The starting design was a nanobody set against a thioesterase domain-containing protein from Pseudomonadota. Every structure and every conclusion about binding here came from computational prediction, not from measurement.

Target sequence: MTDQNLAAAFNDMNAPFAKMIGVKMTLVTKERLEAELLVTPDHCTVPATMHGGAMMAFADNMGGCGAFLNMPEGMMTTTVESKTNFLRPVPVGQKAFAVTEPVHIGKSLQVWKTEIRREDGKVAAIVTQTQMILAMRG

Starting nanobody: EVQLVESGGGLVQAGESLRLSCAASGSLSDVLWTGWYRQPPGKQREGVAAIVFGTPLMYAESVKGRFAISKANAKNTVYLQMNSLRPEDTAVYYCKVIDDEDEYWGQGTQVTVSS

A model of the two together, with the target as the first chain:
Amino acid sequence: MTDQNLAAAFNDMNAPFAKMIGVKMTLVTKERLEAELLVTPDHCTVPATMHGGAMMAFADNMGGCGAFLNMPEGMMTTTVESKTNFLRPVPVGQKAFAVTEPVHIGKSLQVWKTEIRREDGKVAAIVTQTQMILAMRG
Amino acid sequence: EVQLVESGGGLVQAGESLRLSCAASGSLSDVLWTGWYRQPPGKQREGVAAIVFGTPLMYAESVKGRFAISKANAKNTVYLQMNSLRPEDTAVYYCKVIDDEDEYWGQGTQVTVSS
């Protein structure tokens, strides 16, 4: 079996915001997404650790992608709620790693969980977000 | 193994339309990714449009609203409708399919949009 990886294909089509913050997908399936983000000074707060808002932006992209990949034909998705628990800092110059999996996939609502980890494997943030599935009306 | 053959390219005037077709030698109903890429003269290949897991559509920002991707599973064919063409759309256009085992590319079809 050759290395089959939708992540590379997905990265070629990155949304402008995901591209701007530097999200790089490393695994894309309907049930699990993985990504990494190199923490640069532009992602940081003082004293040179990843800003909480950057963690939230990273996780929002991941959960949004999960919902996008699991929406029915002719539908769209939008974020209704996102909650983040910030647990540990991510130092500048290191990669943050996201793992995103569904908690619930329904016809009208989906709930996605993202864990952001540091290079040492410890969890930096846990995010849950609710995506609404809406009819696409042009 | 899936073989892909693109057609429908050619020389057109700015503002005109073209429809590209990509015929697959096998079924497209269970593929994970069906997409169009392009390589402009002297530039790297870039993504244009895709159908992911058979349902949601993705478009490069530069073509959104002008191009439309679709798939006819009964014909094992994916299409790219290109409207309001611009000289910047000049490129070799490639079809790409990803199934659960492999990634397949077509040989490409030239689209030239004269200014």
């Amino acid at each position: 079996m050759t290395d089959q990886n939708l992540a590379a294909a997905f990265n070629d089509m990155n949304a402008p915001f995901a591209k701007m913050i530097g999200v790089k997908m490393t695994l894309v399936t309907k049930e699990r997404l993985e990504a990494e983000l190199l923490v640069t000074p532009d992602h940081c707060t003082v004293p040179a650790t990843m800003h909480g808002g950057a963690m939230m932006a990273f996780a929002d992209n991941m959960g949004g992608c999960g919902a996008f990949l699991n929406m029915p034909e002719g539908m769209m998705t939008t974020t209704v709620e996102s909650k983040t628990n910030f647990l540990r800092p991510v130092p500048v110059g290191q990669k943050a790693f996201a793992v995103t999996e569904p908690v619930h996939i329904g016809k009208s609502l989906q709930v996605w969980k993202t864990e952001i980890r540091r290079e040492d494997g410890k969890v930096a943030a846990i995010v849950t977000q609710t995506q609404m599935i809406l009819a696409m009306r042009g | 193994e899936v073989q892909l053959v693109e057609s429908g390219g050619g020389l057109v005037q700015a503002g005109e339309s073209l429809r590209l077709s990509c015929a697959a030698s096998g079924s497209l109903s269970d593929v994970l990714w069906t997409g169009w890429y392009r390589q402009p003269p002297g530039k790297q290949r870039e993504g244009v449009a895709a159908i992911v897991f058979g349902t949601p559509l993705m478009y490069a920002e530069s073509v959104k609203g002008r191009f439309a991707i679709s798939k006819a599973n009964a014909k094992n064919t994916v299409y790219l409708q290109m409207n309001s063409l611009r000289p910047e759309d000049t490129a070799v256009y490639y079809c790409k399919v990803i199934d659960d085992e492999d990634e397949y590319w077509g040989q490409g079809t030239q689209v030239t949009v004269s200014s």

Residues are numbered sequentially along each chain, not by an antibody scheme.

The nanobody sat on a largely hydrophobic surface. In CDR1, Trp33 lay against the target's Leu6 and the helical Ala9, Phe10 and Met13, while Leu32 and the CDR3 residue Ile98 also met Leu6. In CDR2, Val52 touched the target's Leu69, and Phe53 spanned Leu6, Thr29, Lys30 and Leu69. The binder's Thr55 reached Glu73, Pro56 rested on the helical Phe68 and Leu69, and Met58 covered Phe10, Met13 and Phe68. From the framework, Tyr37 met the target's Asp12.

Each step mutated the best design so far, called the template, and was judged against it.

## Step 1: Positions 53 and 98

The binder was changed by phenylalanine 53 to isoleucine in CDR2 and isoleucine 98 to lysine in CDR3. What followed for predicted binding was a large impairment.

The variant could not be placed reliably on the target. Isoleucine lacked the broad ring with which Phe53 had spanned the target's Leu6, Thr29, Lys30 and Leu69, and lysine brought a charge to a position that had rested on Leu6. Either could have done the damage. The starting design remained the template.

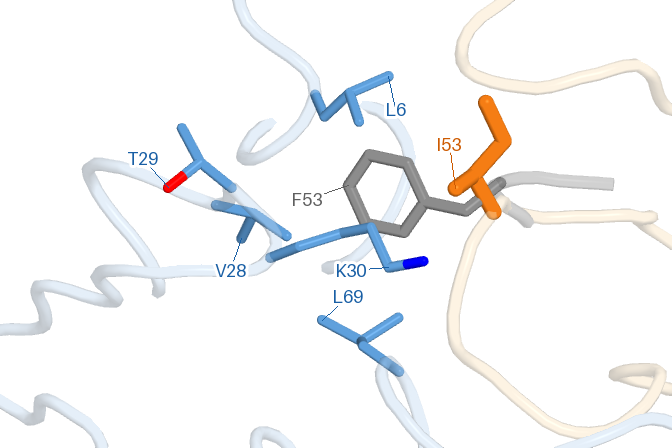
Phenylalanine 53 to isoleucine, laid onto the earlier pose near the target's Leu6, Thr29, Lys30 and Leu69, with the old side chain gray, the new one orange and target residues blue. The close-ups each come from a single predicted structure, whose polar contacts are dashed; the text goes by what most predictions agree on, which may be fewer bonds.

## Step 2: Positions 52 and 100

Predicted binding after valine 52 to phenylalanine in CDR2 and aspartate 100 to serine in CDR3 was stronger.

Val52 had reached only the target's Leu69, whereas the larger ring also met Phe10, plausibly filling hydrophobic space between them. Asp100 had made no lasting contact, but Ser100 hydrogen-bonded through its backbone to the target's Thr2. Elsewhere, the binder's Tyr37 gained a hydrogen bond to Asp12, and Trp33 let go of Phe10 and Met13. The credit could not be divided between the mutations, and both entered the template.

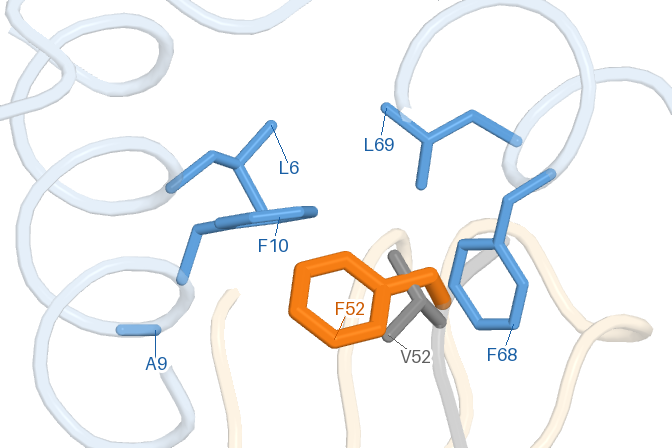
Valine 52 to phenylalanine, with the target's Leu6, Ala9, Phe10, Phe68 and Leu69.

## Step 3: Positions 32 and 98

Carrying leucine 32 to isoleucine in CDR1 and isoleucine 98 to valine in CDR3, the next variant fell far below the template in the predictions.

In the template, Leu32 had touched the target's Thr2 and Ile98 its Leu6. The variant had no dependable pose. Both mutations looked conservative, but isoleucine branches closer to the backbone than leucine, and valine is a carbon shorter than isoleucine. Shape may therefore have mattered as well as hydrophobicity. Neither mutation was kept.

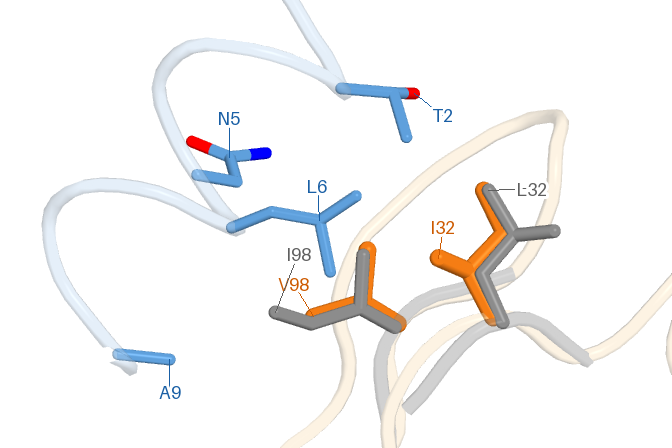
Leucine 32 to isoleucine and isoleucine 98 to valine, laid onto the earlier pose beside the target's Thr2, Asn5, Leu6 and Ala9.

## Step 4: Position 103

Glutamate 103 to arginine altered CDR3, and the result was a large loss in modelled binding.

Glu103 had held no stable contact with the target, yet the arginine variant yielded no convincing complex. The contacts did not explain this, although reversing a charge might have disturbed the loop's conformation or its electrostatics. Glutamate stayed.

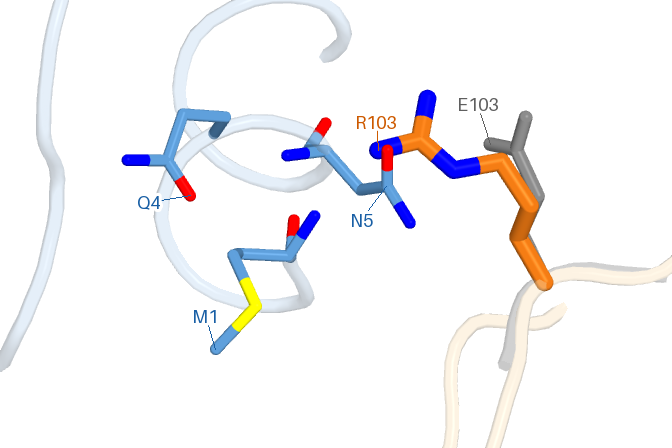
Glutamate 103 to arginine, laid onto the earlier pose with the target's Met1, Gln4 and Asn5.

## Step 5: Positions 33 and 100

After tryptophan 33 to alanine in CDR1 and serine 100 to methionine in CDR3, binding was predicted to be much weaker.

Trp33 had covered the target's Leu6 and Ala9, but alanine's methyl group only grazed Leu6. Met100 lost the backbone hydrogen bond to Thr2 and found no steady replacement, and the binder's Thr55 slipped off the target's Pro72. Removing a large aromatic surface was a plausible cause, though it was not tested alone. The template stood.

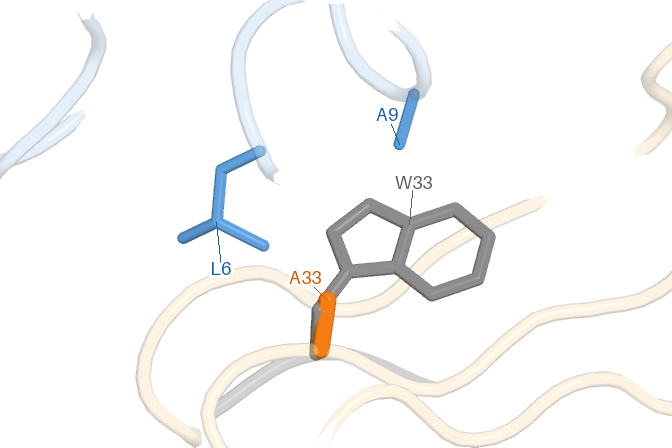
Tryptophan 33 to alanine, with the target's Leu6 and Ala9.

## Step 6: Position 59

The mutation tyrosine 59 to alanine, in CDR2, left the design far behind the template in computed binding.

Tyr59 had only brushed the target's Met13, yet with alanine no reliable pose emerged. So faint a contact could hardly account for that. The side chain may instead have supported the binder's own structure next to Met58. Alanine was discarded.

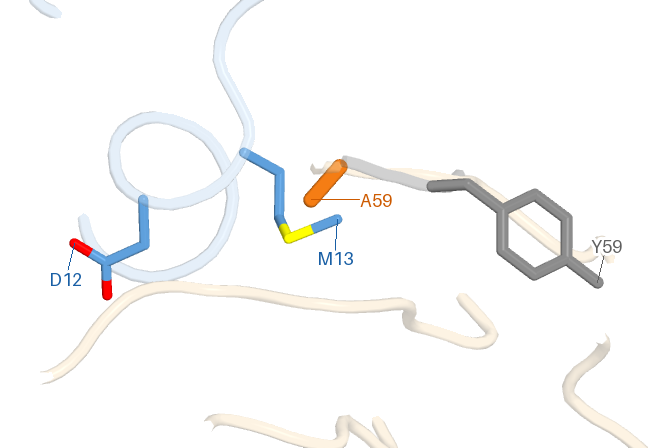
Tyrosine 59 to alanine, laid onto the earlier pose near the target's Asp12 and Met13.

## Step 7: Position 56

CDR2 was changed by proline 56 to glutamine, which brought an enhancement of predicted binding.

Glutamine kept proline's contacts with the target's Phe68 and Leu69, extended to Met71 in the following loop, and hydrogen-bonded to that residue's backbone. Its methylene groups could lie along a nonpolar surface while its amide offered a hydrogen bond that proline's ring could not, which probably explained the gain. The binder's Phe52 also picked up Leu6, while Thr55 lost Pro72. Gln56 joined the template.

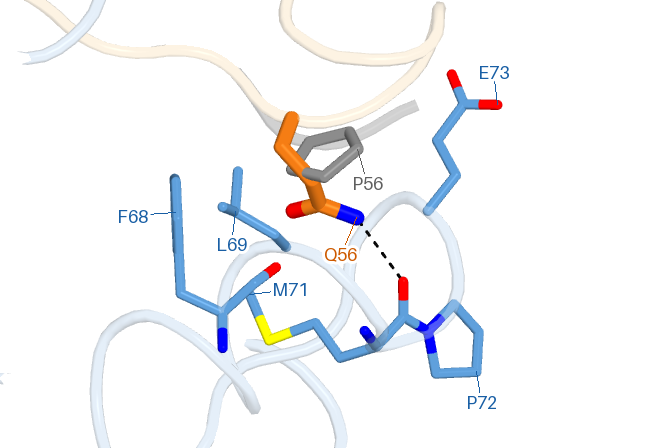
Proline 56 to glutamine, with the target's Phe68, Leu69, Met71, Pro72 and Glu73.

## Step 8: Position 56

Modelled binding after glutamine 56 to methionine was weaker.

Methionine, similarly long and flexible, still lay against the target's Phe68, Leu69 and Met71, but the hydrogen bond to the Met71 backbone was gone. A new contact between the binder's Ala50 and the target's Met13 did not make up the difference. The comparison suggested that glutamine's polar tip contributed something beyond packing, and glutamine was retained.

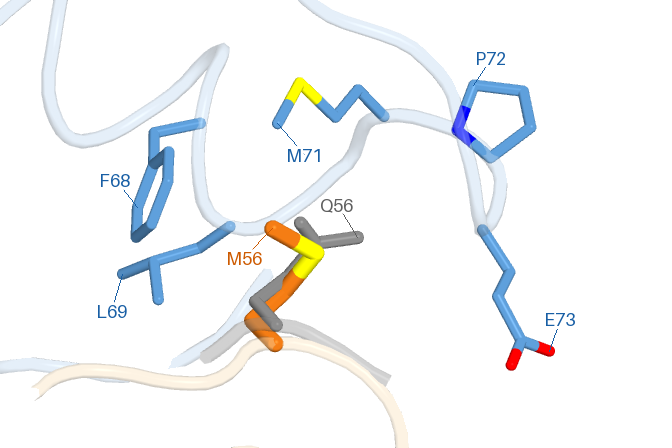
Glutamine 56 to methionine, beside the target's Phe68, Leu69 and Met71.

## Step 9: Position 56

With glutamine 56 to tyrosine, the design underperformed the template by a wide predicted margin.

The ring stayed on the target's Phe68 and Leu69 but gave up both the packing and the hydrogen bond at Met71. The binder's Ala50 again met Met13, while its framework Glu61 lost the target's Pro16. A bulky, rigid side chain seemed unable to follow glutamine's path toward the loop, and it was not kept.

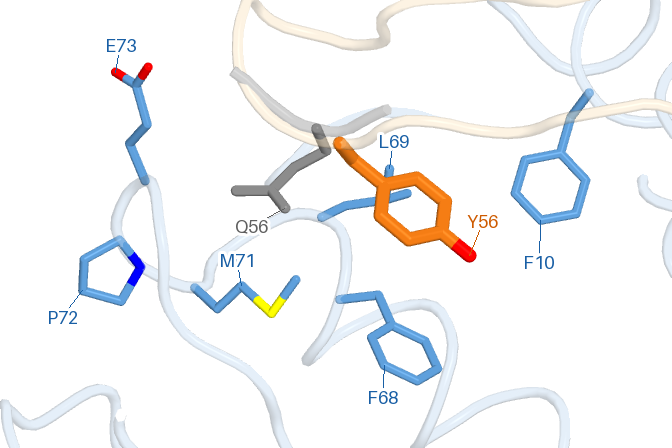
Glutamine 56 to tyrosine, with the target's Phe10, Phe68, Leu69 and Met71.

## Step 10: Position 56

The binder next received glutamine 56 to histidine. The computed effect on binding was a large impairment.

Histidine lay on the target's Phe68 and Leu69 and hydrogen-bonded to their backbone, but no longer reached Met71. The wider interface shifted too. The binder's Trp33 regained Phe10 and Met13, Phe52 traded Leu6 for Phe68, Ile98 left Gln4, and Tyr37 lost its hydrogen bond to Asp12. Bonding to a different stretch of backbone was apparently no substitute, so the template kept glutamine.

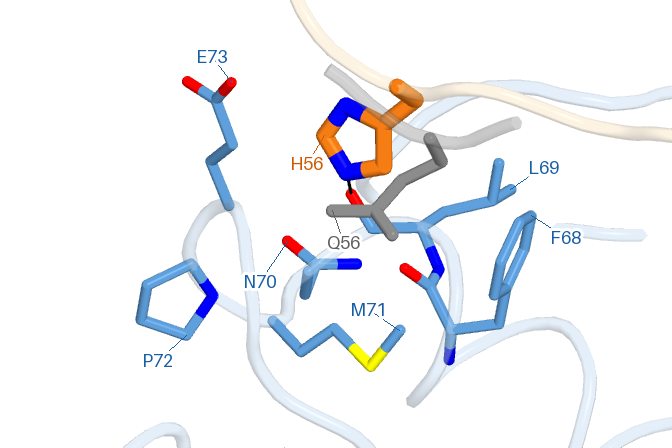
Glutamine 56 to histidine, with the target's Phe68, Leu69, Asn70 and Met71.

## Step 11: Position 59

Binding after tyrosine 59 to leucine was predicted to be stronger.

Like tyrosine, leucine only skimmed the target's Met13, so the contacts left the gain unexplained. Taken with the alanine result, it suggested that this CDR2 position needed some hydrophobic bulk, perhaps to support the binder itself, but not an aromatic ring. Leu59 was carried forward.

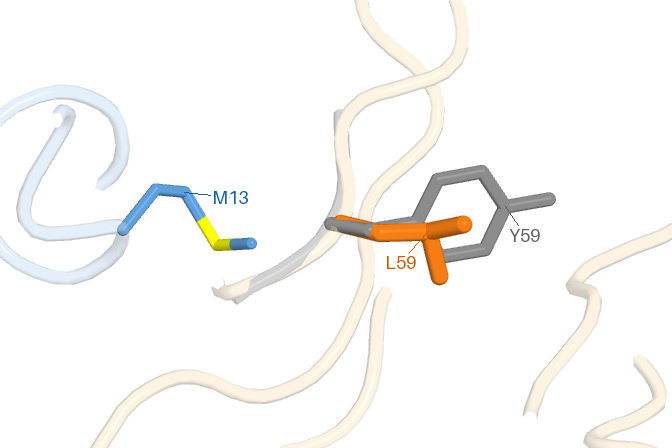
Tyrosine 59 to leucine, with the target's Met13.

## Step 12: Positions 56 and 101

The pair glutamine 56 to phenylalanine and glutamate 101 to glycine, the latter in CDR3, fell well short of the template in the predictions.

Phenylalanine, like tyrosine before it, held the target's Phe68 and Leu69 but lost Met71 altogether. Glu101 had lightly touched the target's Gln4, and glycine grazed Thr2 instead. The binder's Asp99 also lost its backbone hydrogen bond to Gln4, possibly because glycine loosened the loop. Either site could have contributed, and both mutations were dropped.

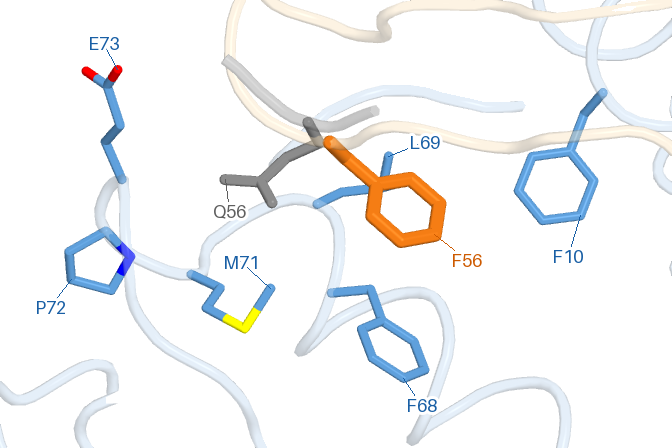
Glutamine 56 to phenylalanine, with the target's Phe10, Phe68, Leu69 and Met71.

## Step 13: Positions 52 and 56

Two mutations changed CDR2, phenylalanine 52 to valine and glutamine 56 to asparagine. A large drop in predicted binding followed.

Valine kept the target's Leu69 but lost Leu6 and Phe10. Asparagine, one methylene shorter than glutamine, still lay on Phe68 and Leu69 but bonded to the backbone of Phe68 and missed Met71. The binder's Trp33 returned to Phe10 and Met13, while the hydrogen bonds from Tyr37 to Asp12 and from Asp99 to Gln4 disappeared. Both side chains had lost reach, so neither could be blamed alone. The template was unchanged.

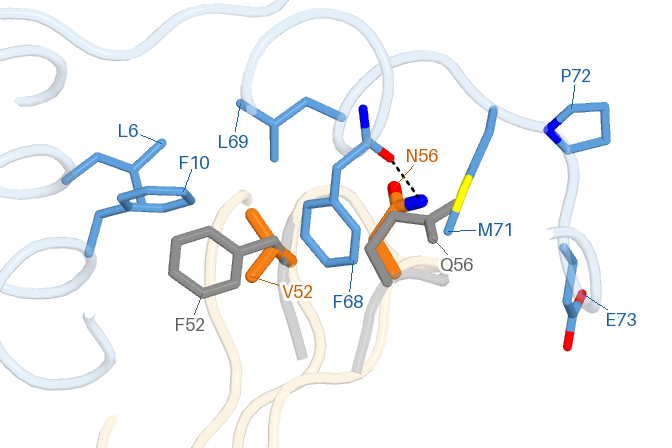
Glutamine 56 to asparagine and phenylalanine 52 to valine, with the target's Leu6, Phe10, Phe68, Leu69 and Met71.

## Step 14: Positions 55 and 56

Computed binding after threonine 55 to valine and glutamine 56 to arginine, both in CDR2, was much weaker.

Valine still touched the target's Glu73, though without threonine's hydroxyl beside that acidic residue. Arginine preserved the packing on Phe68, Leu69 and Met71, but its hydrogen bond went to the backbone of Met75. Its extra length and charge may have fitted poorly, or the valine may have been costly. Neither was adopted.

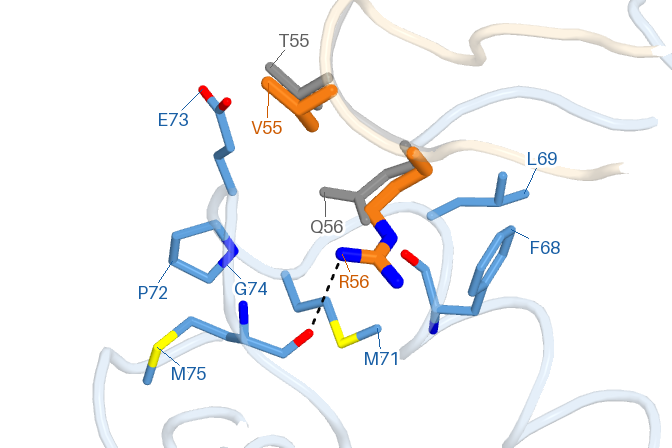
Glutamine 56 to arginine and threonine 55 to valine, with the target's Phe68, Leu69, Met71, Glu73 and Met75.

## Step 15: Position 56

With glutamine 56 to proline, the design trailed the template badly in modelled binding.

Proline removed the side chain that had reached the target's Met71, and no trustworthy pose was found. Earlier designs had docked with Pro56, including one that differed only in having Tyr59, so proline's effect may have depended on its neighbours. Glutamine stayed.

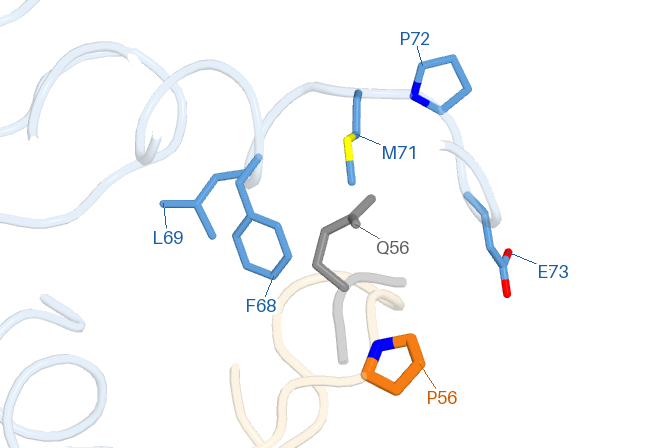
Glutamine 56 to proline, laid onto the earlier pose beside the target's Phe68, Leu69 and Met71.

## The final design

The best design was the template from step 11, which carried Phe52, Gln56, Leu59 and Ser100. It was predicted to bind far better than the start, with a confidently modelled interface.

Final sequence: EVQLVESGGGLVQAGESLRLSCAASGSLSDVLWTGWYRQPPGKQREGVAAIFFGTQLMLAESVKGRFAISKANAKNTVYLQMNSLRPEDTAVYYCKVIDSEDEYWGQGTQVTVSS

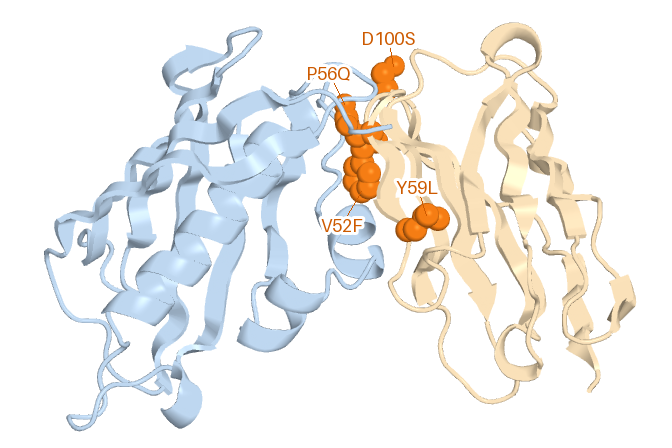
The whole final complex, with the target pale blue, the binder pale orange and the side chains that differ from the start as orange spheres.

## What the target favored

The predictions favored large hydrophobic side chains over the target's nonpolar surface. The binder's Trp33 covered Leu6 and Ala9, Phe52 joined Leu6, Phe10 and Leu69, and Phe53 spanned Leu6, Thr29, Lys30 and Leu69. Met58 lay on Phe10, Met13 and Ala15, and Ile98 on Gln4 and Leu6. Variants that shrank positions 33, 52, 53 or 98 all fared much worse, although each carried a second mutation.

Polar contacts complemented this packing. The binder's Tyr37 and the backbone of Gly47 hydrogen-bonded to the target's Asp12, and the backbone of Asp99 to Gln4. Ser100 was retained, though its bond to Thr2 did not persist. The clearest preference was for glutamine at binder position 56, which lay along Phe68 and Leu69 and bonded to the Met71 backbone, a combination no alternative reproduced.

Away from the main contacts, the predictions favored leucine at binder position 59 and glutamate at 103. They argued against rings or a nonpolar tip at 56, alanine at 59 and arginine at 103, and against assuming that a residue with little target contact was free to change.